The binder covered a patch on ClpS, the ATP-dependent Clp protease adapter protein from Kocuria, where a loop of proline, valine, asparagine and leucine led into a helix bearing two tyrosines. Another tyrosine and a glycine from farther along the chain lay beside the loop. The surface thus offered both nonpolar side chains and polar groups.

Target sequence: MSSAPAESPVLEREEQAVTAMNVPWNVVVWDDPVNLMSYVVYVFRAHFGYSDAKARKLMLEVHNRGRSIVFTGTLEEAETHVSSLHGYGLWATYEKAGEH

Starting binder sequence: DEARRIYHENLTYKVKVYGQLIRGVEARAARRGGATPEDRAKLRRYRRSRRDSARRLAELEAQ

A model of the two together, with the target as the first chain:
Amino acid sequence: MSSAPAESPVLEREEQAVTAMNVPWNVVVWDDPVNLMSYVVYVFRAHFGYSDAKARKLMLEVHNRGRSIVFTGTLEEAETHVSSLHGYGLWATYEKAGEH
Amino acid sequence: DEARRIYHENLTYKVKVYGQLIRGVEARAARRGGATPEDRAKLRRYRRSRRDSARRLAELEAQ
């Protein structure tokens, strides 16, 4: 969330602009008792292309902690992912990175 | 295929779980002597979700 635009004023204008504007956003999946754990793993593998191990880890975080950050990127990417996850029937939201 | 099978299994599960949630709210309301506004809101949500899941399941099976 924090920006630090004053470190190097005009070294590389494109690099400066990208760095200053690259505010990460988290896609969060929430625990939802109406979806099978195996289905959640399937969605993480199918939509994100994650390995079985990573998909299972994230699903267990959802189950055990009530939520998991499953993707981090730009706002546009997060919006697209949340929309897709809703299409799969998962409970998902996005939020600015800053708590993790 | 595998994707269709997984989706079918999950929709079947959703219909079952929403049914259990509905019966739980109804039982609690009966013990209390009536449904609260919160109970009625939950029942509306769960019944809608169950119907939606059942419709999608029927559509999948008609494919």

The binder was a helical miniprotein of 63 residues that met the target through its first helix. Its Ala3, Ile6 and Tyr7 lay over the target's Tyr39 and Tyr42, while its Asn10, Tyr13, Lys14, Val17 and Tyr18 followed the target loop around Val34. All structures and outcomes described here came from computational prediction, with no affinity measured. Each round applied one or more replacements to the working design, the best one up to that point, and was judged against it.

In the first round, Asn10Gly was predicted to bind worse. The binder's Asn10 had formed hydrogen bonds with the target's Asn35 and the backbone of Leu36 while resting against Tyr39. Glycine has no side chain for such work and also tends to loosen a helix. Either effect could explain why the variant had no reliable placement on the target.

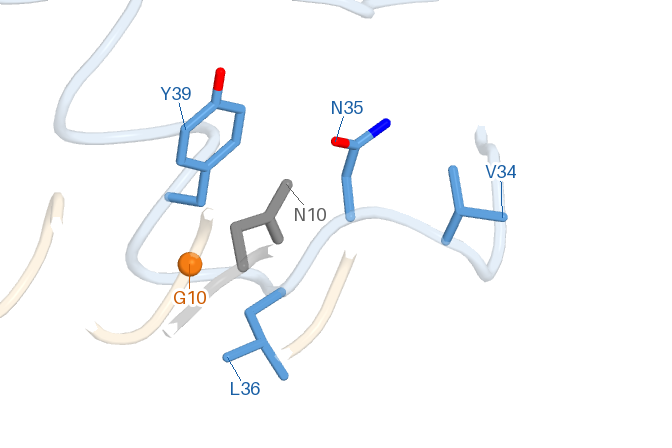
Asn10Gly is shown beside target Val34, Asn35, Leu36 and Tyr39, with the old side chain in gray, the new residue in orange and the target's residues in blue. Here and below, any dashes link polar atoms that lie close in one sampled model; the description keeps to bonds found in a majority of the models.

Asn10Asp + Lys14Arg also gave worse predicted binding. The binder's Lys14 had leaned on target Val34, one helical turn from Asn10, but the new complex was too uncertain for its contacts to be read. Aspartate resembles asparagine in shape, yet it is charged and its side chain cannot donate a hydrogen bond. That was a plausible cost, although this round did not separate the replacements.

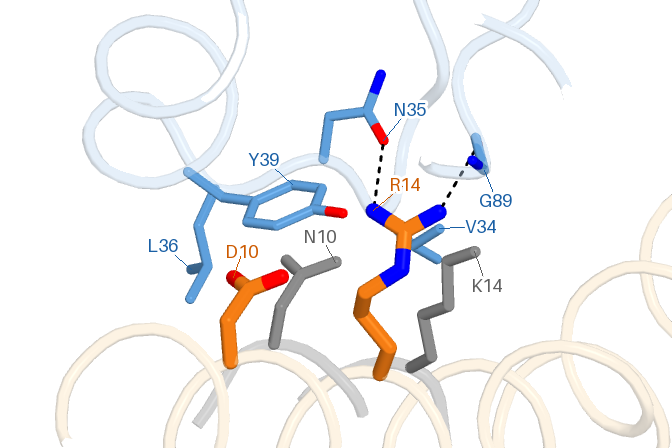
Asn10Asp + Lys14Arg is shown with target Val34, Asn35, Leu36, Tyr39 and Gly89.

With Lys14Glu, the design was predicted to bind worse. Lysine's long hydrocarbon stem had suited its place against target Val34, and glutamate shortened that stem while reversing the charge. No dependable bound structure emerged to show which difference mattered.

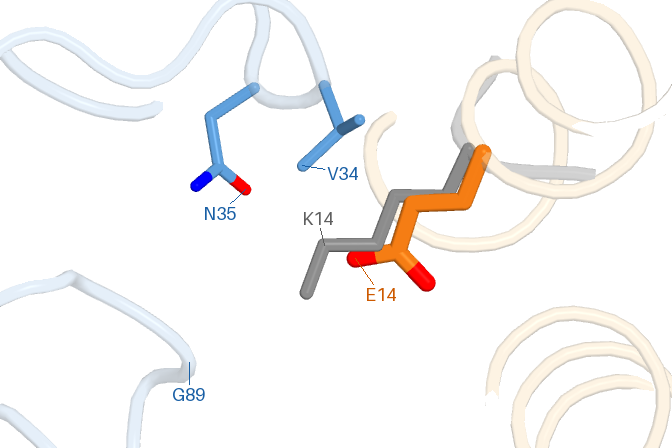
The Lys14Glu variant is laid onto the earlier design's pose near target Val34, Asn35 and Gly89.

Glu9Trp weakened predicted binding as well. The binder's Glu9 had sat at the rim of the interface, only grazing target Leu36, so there was little contact to lose. The variant could not be placed with confidence, perhaps because the rim did not accommodate a bulky indole. The starting sequence remained the working design.

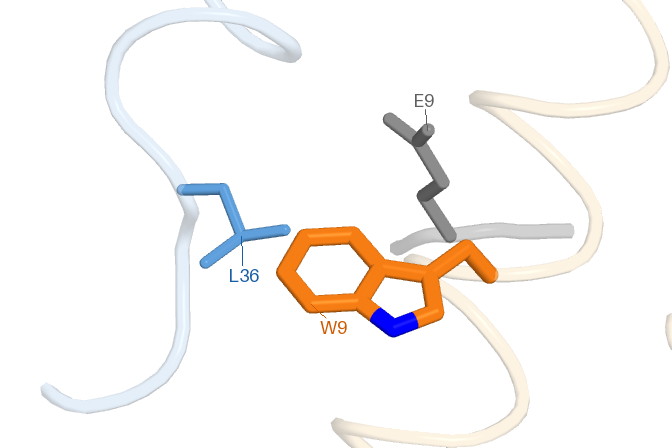
Glu9Trp is shown next to target Leu36.

Arg28Glu + Arg56Leu was predicted to bind far better, and both replacements were carried forward. Binder position 28 lay in the first helix and position 56 in the second, and neither kept a steady contact with the target before or after. Direct contacts therefore did not explain the gain. Reducing the positive charge of an arginine-rich binder may have favored its fold, but neither replacement could be credited alone.

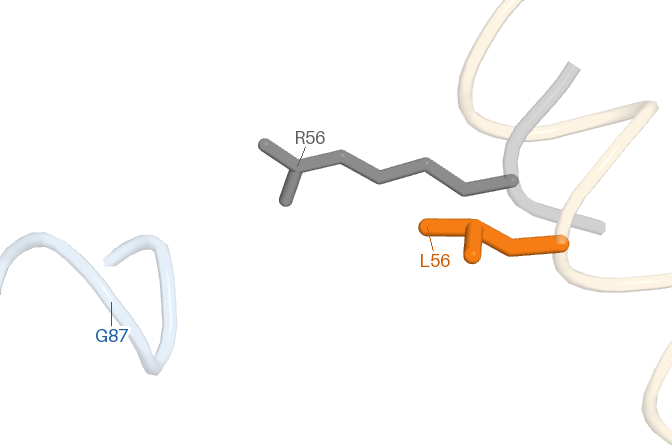
Arg56Leu is shown with target Gly87.

Against this new working design, Tyr13Ile was predicted to bind far worse. The binder's Tyr13 had spread across target Val34, Asn35 and Leu36, and in this design it also made a hydrogen bond to the backbone of Pro33. Isoleucine, short and branched, probably could not span the same stretch of loop, and the variant found no convincing position on the target.

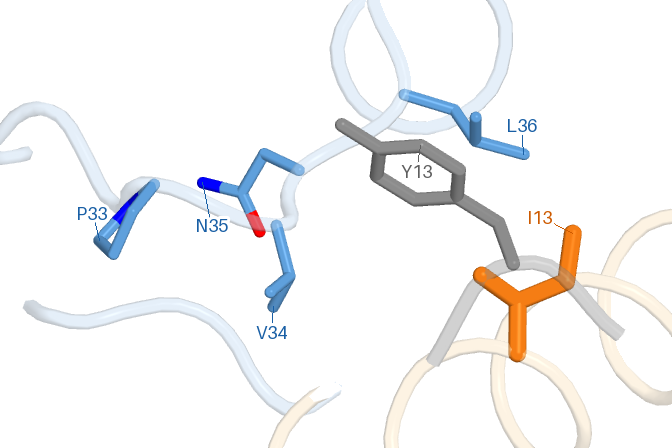
Tyr13Ile is shown against target Pro33, Val34, Asn35 and Leu36.

Predicted binding was far worse for Tyr13Leu + Tyr18His. Both binder tyrosines had touched target Val34, with Tyr13 extending over Asn35 and Leu36. The smaller leucine and the smaller, more polar histidine presumably covered the loop less well. The modelled complex was unreliable, however, and the loss could not be divided between them.

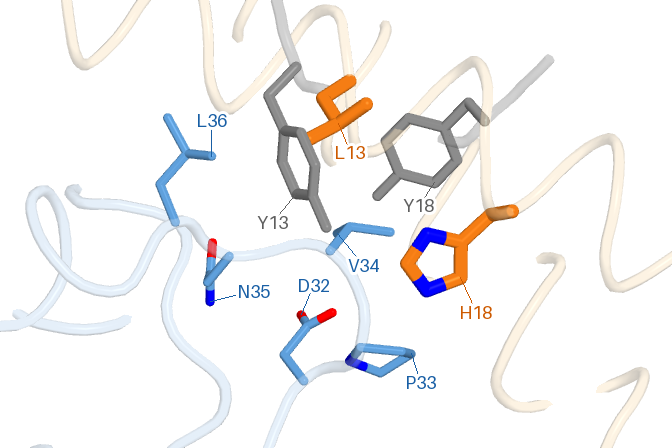
Tyr13Leu + Tyr18His is shown along the target segment from Asp32 to Leu36.

Asn10Ile brought a large fall in predicted binding. Isoleucine might in principle have rested on target Tyr39 as asparagine had, but its side chain could not supply the hydrogen bonds to target Asn35 and the Leu36 backbone. The absence of a trustworthy complex suggested that nonpolar bulk was a poor substitute for that polar pairing.

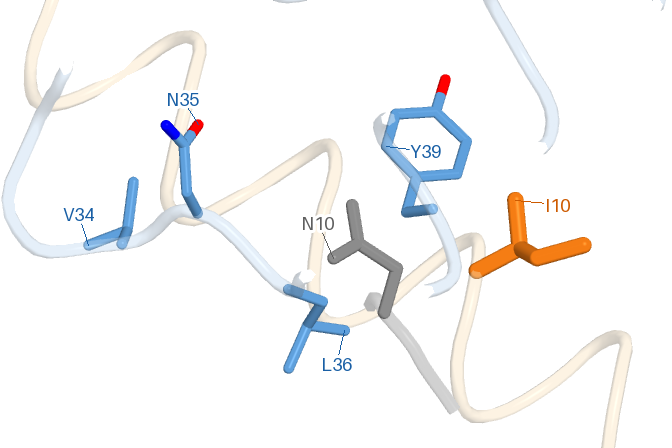
Asn10Ile is shown among target Val34, Asn35, Leu36 and Tyr39.

Lys14Arg on its own was predicted to bind better and joined the working design. Arginine kept lysine's contact with target Val34 and added hydrogen bonds to target Asn35 and the backbone of Tyr88. Its stem apparently served the nonpolar surface while its broad guanidinium group reached acceptors that lysine had not engaged. This pointed to Asn10Asp as the liability in the second round, although that pair had been tested in a different background.

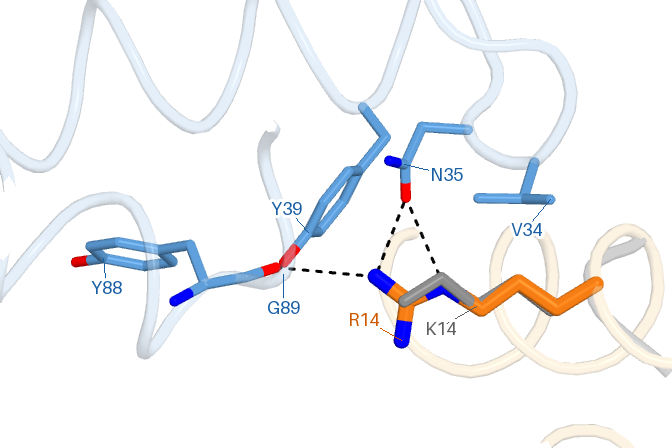
Lys14Arg is shown with target Val34, Asn35, Tyr39, Tyr88 and Gly89.

Ala3Phe + Ile6Trp was predicted to bind far worse. At binder position 3, phenylalanine retained alanine's contact with target Tyr42 and reached Tyr88. At position 6, tryptophan retained target Tyr39 and Tyr42 and added Ser38. The binder's Glu2 also came against target Tyr42, and its Asn10 settled against Asn35. Farther along, however, the binder's Arg14 shifted its backbone hydrogen bond from target Tyr88 to Gly89, and its Val17 lost touch with target Pro33. The large rings may have pushed the helix out of its preferred seat, so that wider contact did not mean a better fit.

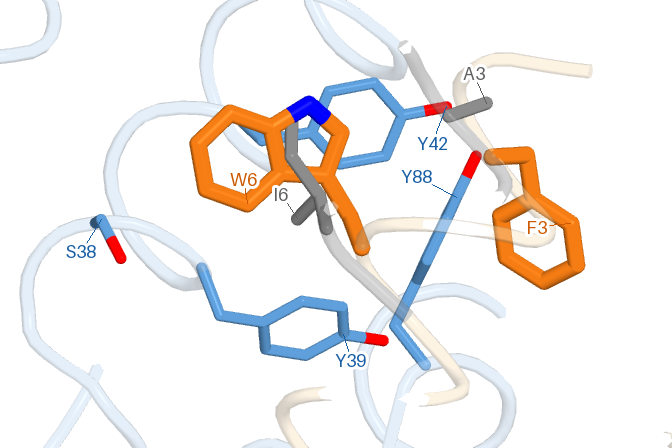
Ala3Phe + Ile6Trp is shown beside target Ser38, Tyr39, Tyr42 and Tyr88.

For Ile6Tyr + Arg14Met, the prediction was again far worse binding. The binder's Tyr6 kept isoleucine's contacts with target Tyr39 and Tyr42 and extended to Ser38. Its Met14 still lay on target Val34 but gave up arginine's hydrogen bonds to Asn35 and the Tyr88 backbone. Their loss was a likely contributor, though a large ring at position 6 may have carried its own cost.

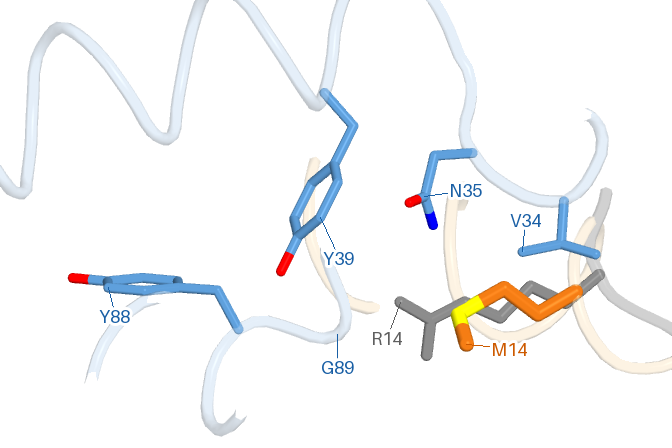
Arg14Met is shown with target Val34, Asn35, Tyr39, Tyr88 and Gly89.

Asn10Val + Tyr13Leu was expected to bind far worse than the working design. It removed both the binder amide that bonded to target Asn35 and Leu36 and the ring that lay across target Val34 to Leu36. No well-defined complex remained. Both positions had already proved sensitive, so either replacement might have been enough.

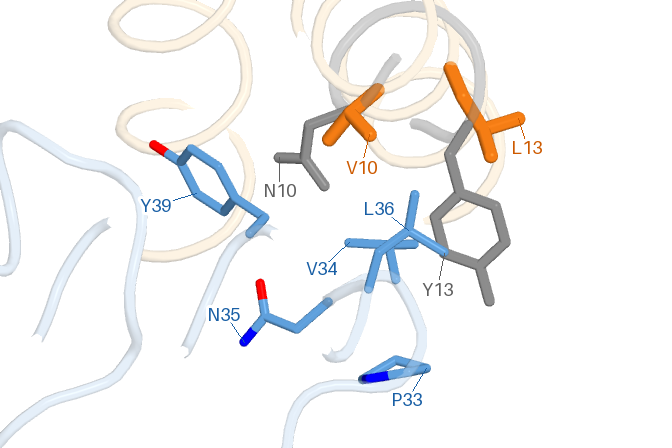
Asn10Val + Tyr13Leu is shown near target Pro33, Val34, Asn35, Leu36 and Tyr39.

The round with Asn10Met + Tyr13Ile likewise ended in far worse predicted binding. Methionine was more flexible than valine but no better equipped to reproduce asparagine's hydrogen bonds to the target loop, and isoleucine had already fared poorly in place of the binder's Tyr13. The variant's position on the target was left unresolved.

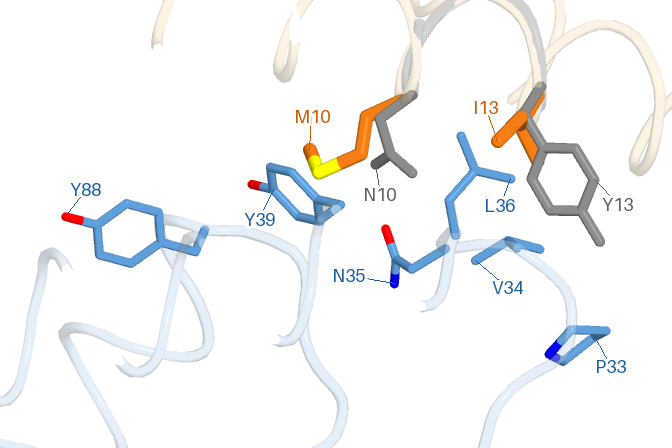
The Asn10Met + Tyr13Ile variant is laid onto the earlier design's pose beside target Pro33 to Leu36, Tyr39 and Tyr88.

Val17Leu was predicted to bind far worse. Leucine touched target Pro33 and Val34 just as valine had, and the binder's Arg14 even gained a hydrogen bond to the Val34 backbone. The contacts did not account for so large a loss. One possibility was that the longer side chain fitted less comfortably against the loop.

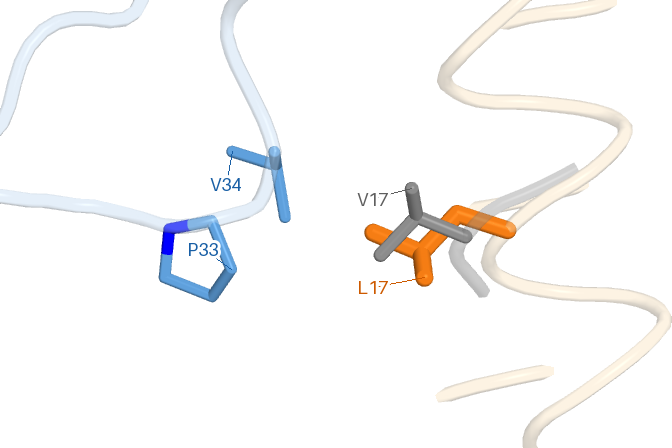
Val17Leu is shown against target Pro33 and Val34.

Tyr13Lys made predicted binding far worse. A flexible, charged chain replaced the binder ring that had covered target Val34, Asn35 and Leu36, and no credible bound arrangement was found. Taken with the isoleucine and leucine variants, this suggested that the loop favored a broad, flat partner, and that neither length nor hydrophobicity sufficed.

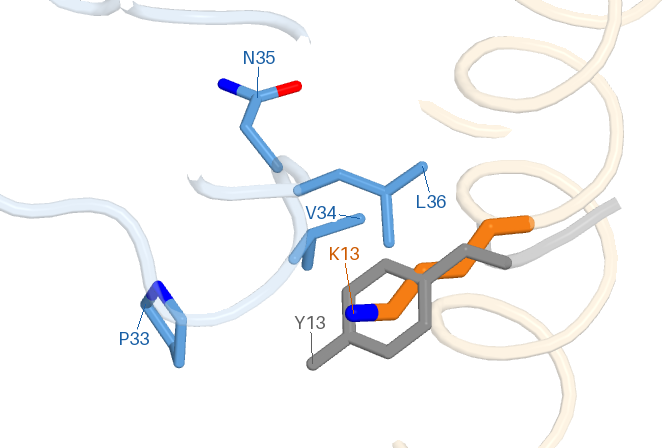
Tyr13Lys is shown with target Pro33, Val34, Asn35 and Leu36.

Ala3Pro + Glu9Asp was predicted to bind better, and the pair entered the working design. The binder's Pro3 lay on target Tyr42 as alanine had. Its Asp9 only brushed target Leu36, whereas Glu9 had brushed both Leu36 and Ser38. Proline is often tolerated in the first turn of a helix and sits well against aromatic rings, which may have helped. The contacts changed little, however, and neither replacement was tested alone.

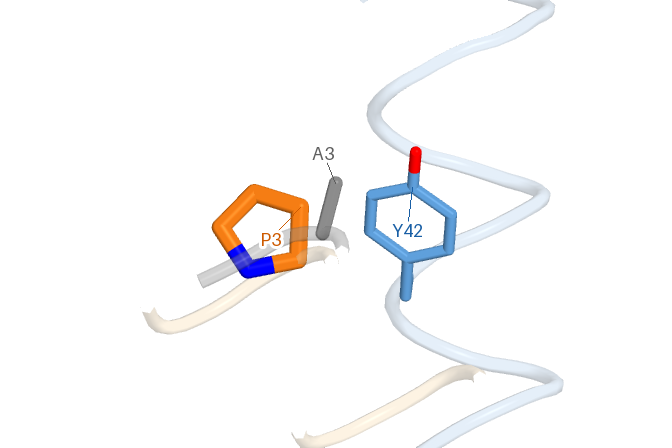
Ala3Pro is shown beside target Tyr42.

Gly24Ala + Pro37Ala left predicted binding essentially unchanged and was not retained. Binder position 24 in the first helix and position 37 in the second had no persistent contact with the target in either design. Alanine generally favors helices, but any such benefit did not register here.

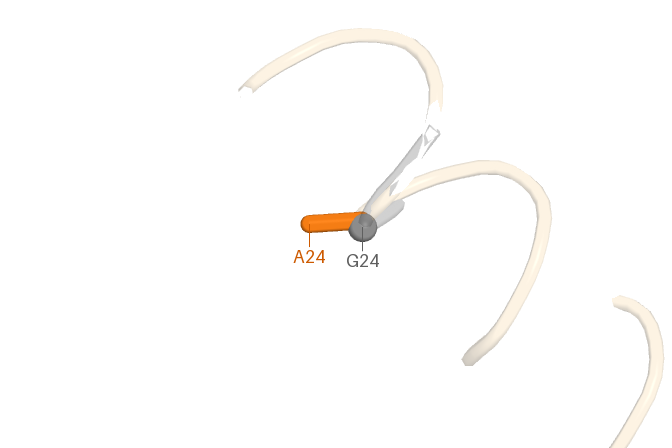
Gly24Ala is shown with no target residue near enough to be drawn.

Asn10Tyr was predicted to bind far worse. Tyrosine can form hydrogen bonds, but its hydroxyl sits much farther from the main chain than the amide that had engaged target Asn35 and the Leu36 backbone. Its ring was probably also too large for the space beside target Tyr39, although the complex was too poorly defined to confirm this.

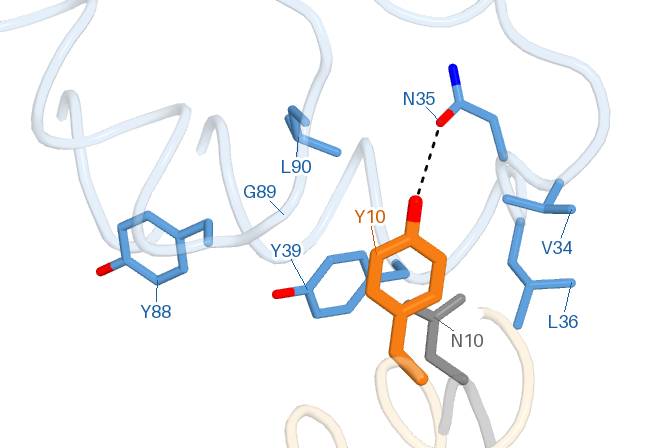
Asn10Tyr is shown among target Val34, Asn35, Leu36, Tyr39, Tyr88, Gly89 and Leu90.

The best design overall carried Ala3Pro + Glu9Asp + Lys14Arg + Arg28Glu + Arg56Leu. It was predicted to bind far better than the starting design, and its interface was modelled with confidence.

Final binder sequence: DEPRRIYHDNLTYRVKVYGQLIRGVEAEAARRGGATPEDRAKLRRYRRSRRDSARLLAELEAQ

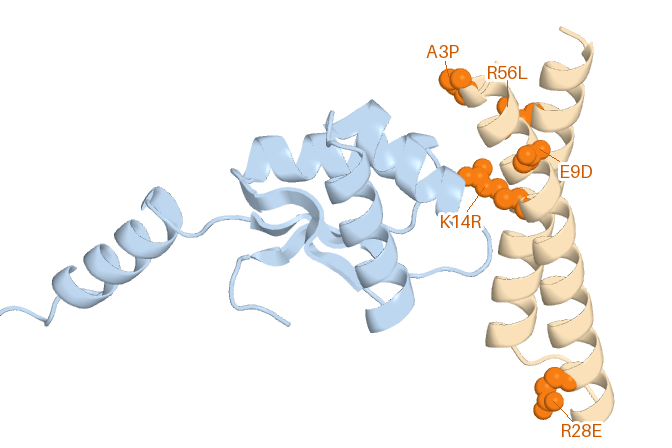
The whole final complex is shown with the target in pale blue, the binder in pale orange and the side chains that differ from the start as orange spheres.

Taken together, the predictions favored a binder helix closely matched to the target loop from Pro33 to Leu36. Binder position 10 called for asparagine, whose compact amide bonded to target Asn35 and the Leu36 backbone. Position 13 called for tyrosine's broad ring across the loop. Position 14 did best with arginine, which lay on target Val34 while bonding to Asn35 and the Tyr88 backbone. Around this center, the binder's Val17 and Tyr18 covered target Val34, and its modestly sized, nonpolar Pro3 and Ile6 met the target's Tyr39 and Tyr42 patch. The predictions also favored Asp9 at the binder's rim, in company with Pro3, and the Glu28 and Leu56 pair away from the interface. They argued against giving up the amide at position 10 or the ring at 13, placing glutamate at 14, lengthening valine to leucine at 17, or putting tryptophan at 9. Combinations that brought large aromatic side chains to positions 3 or 6 were also disfavored, even though those side chains touched more of the target.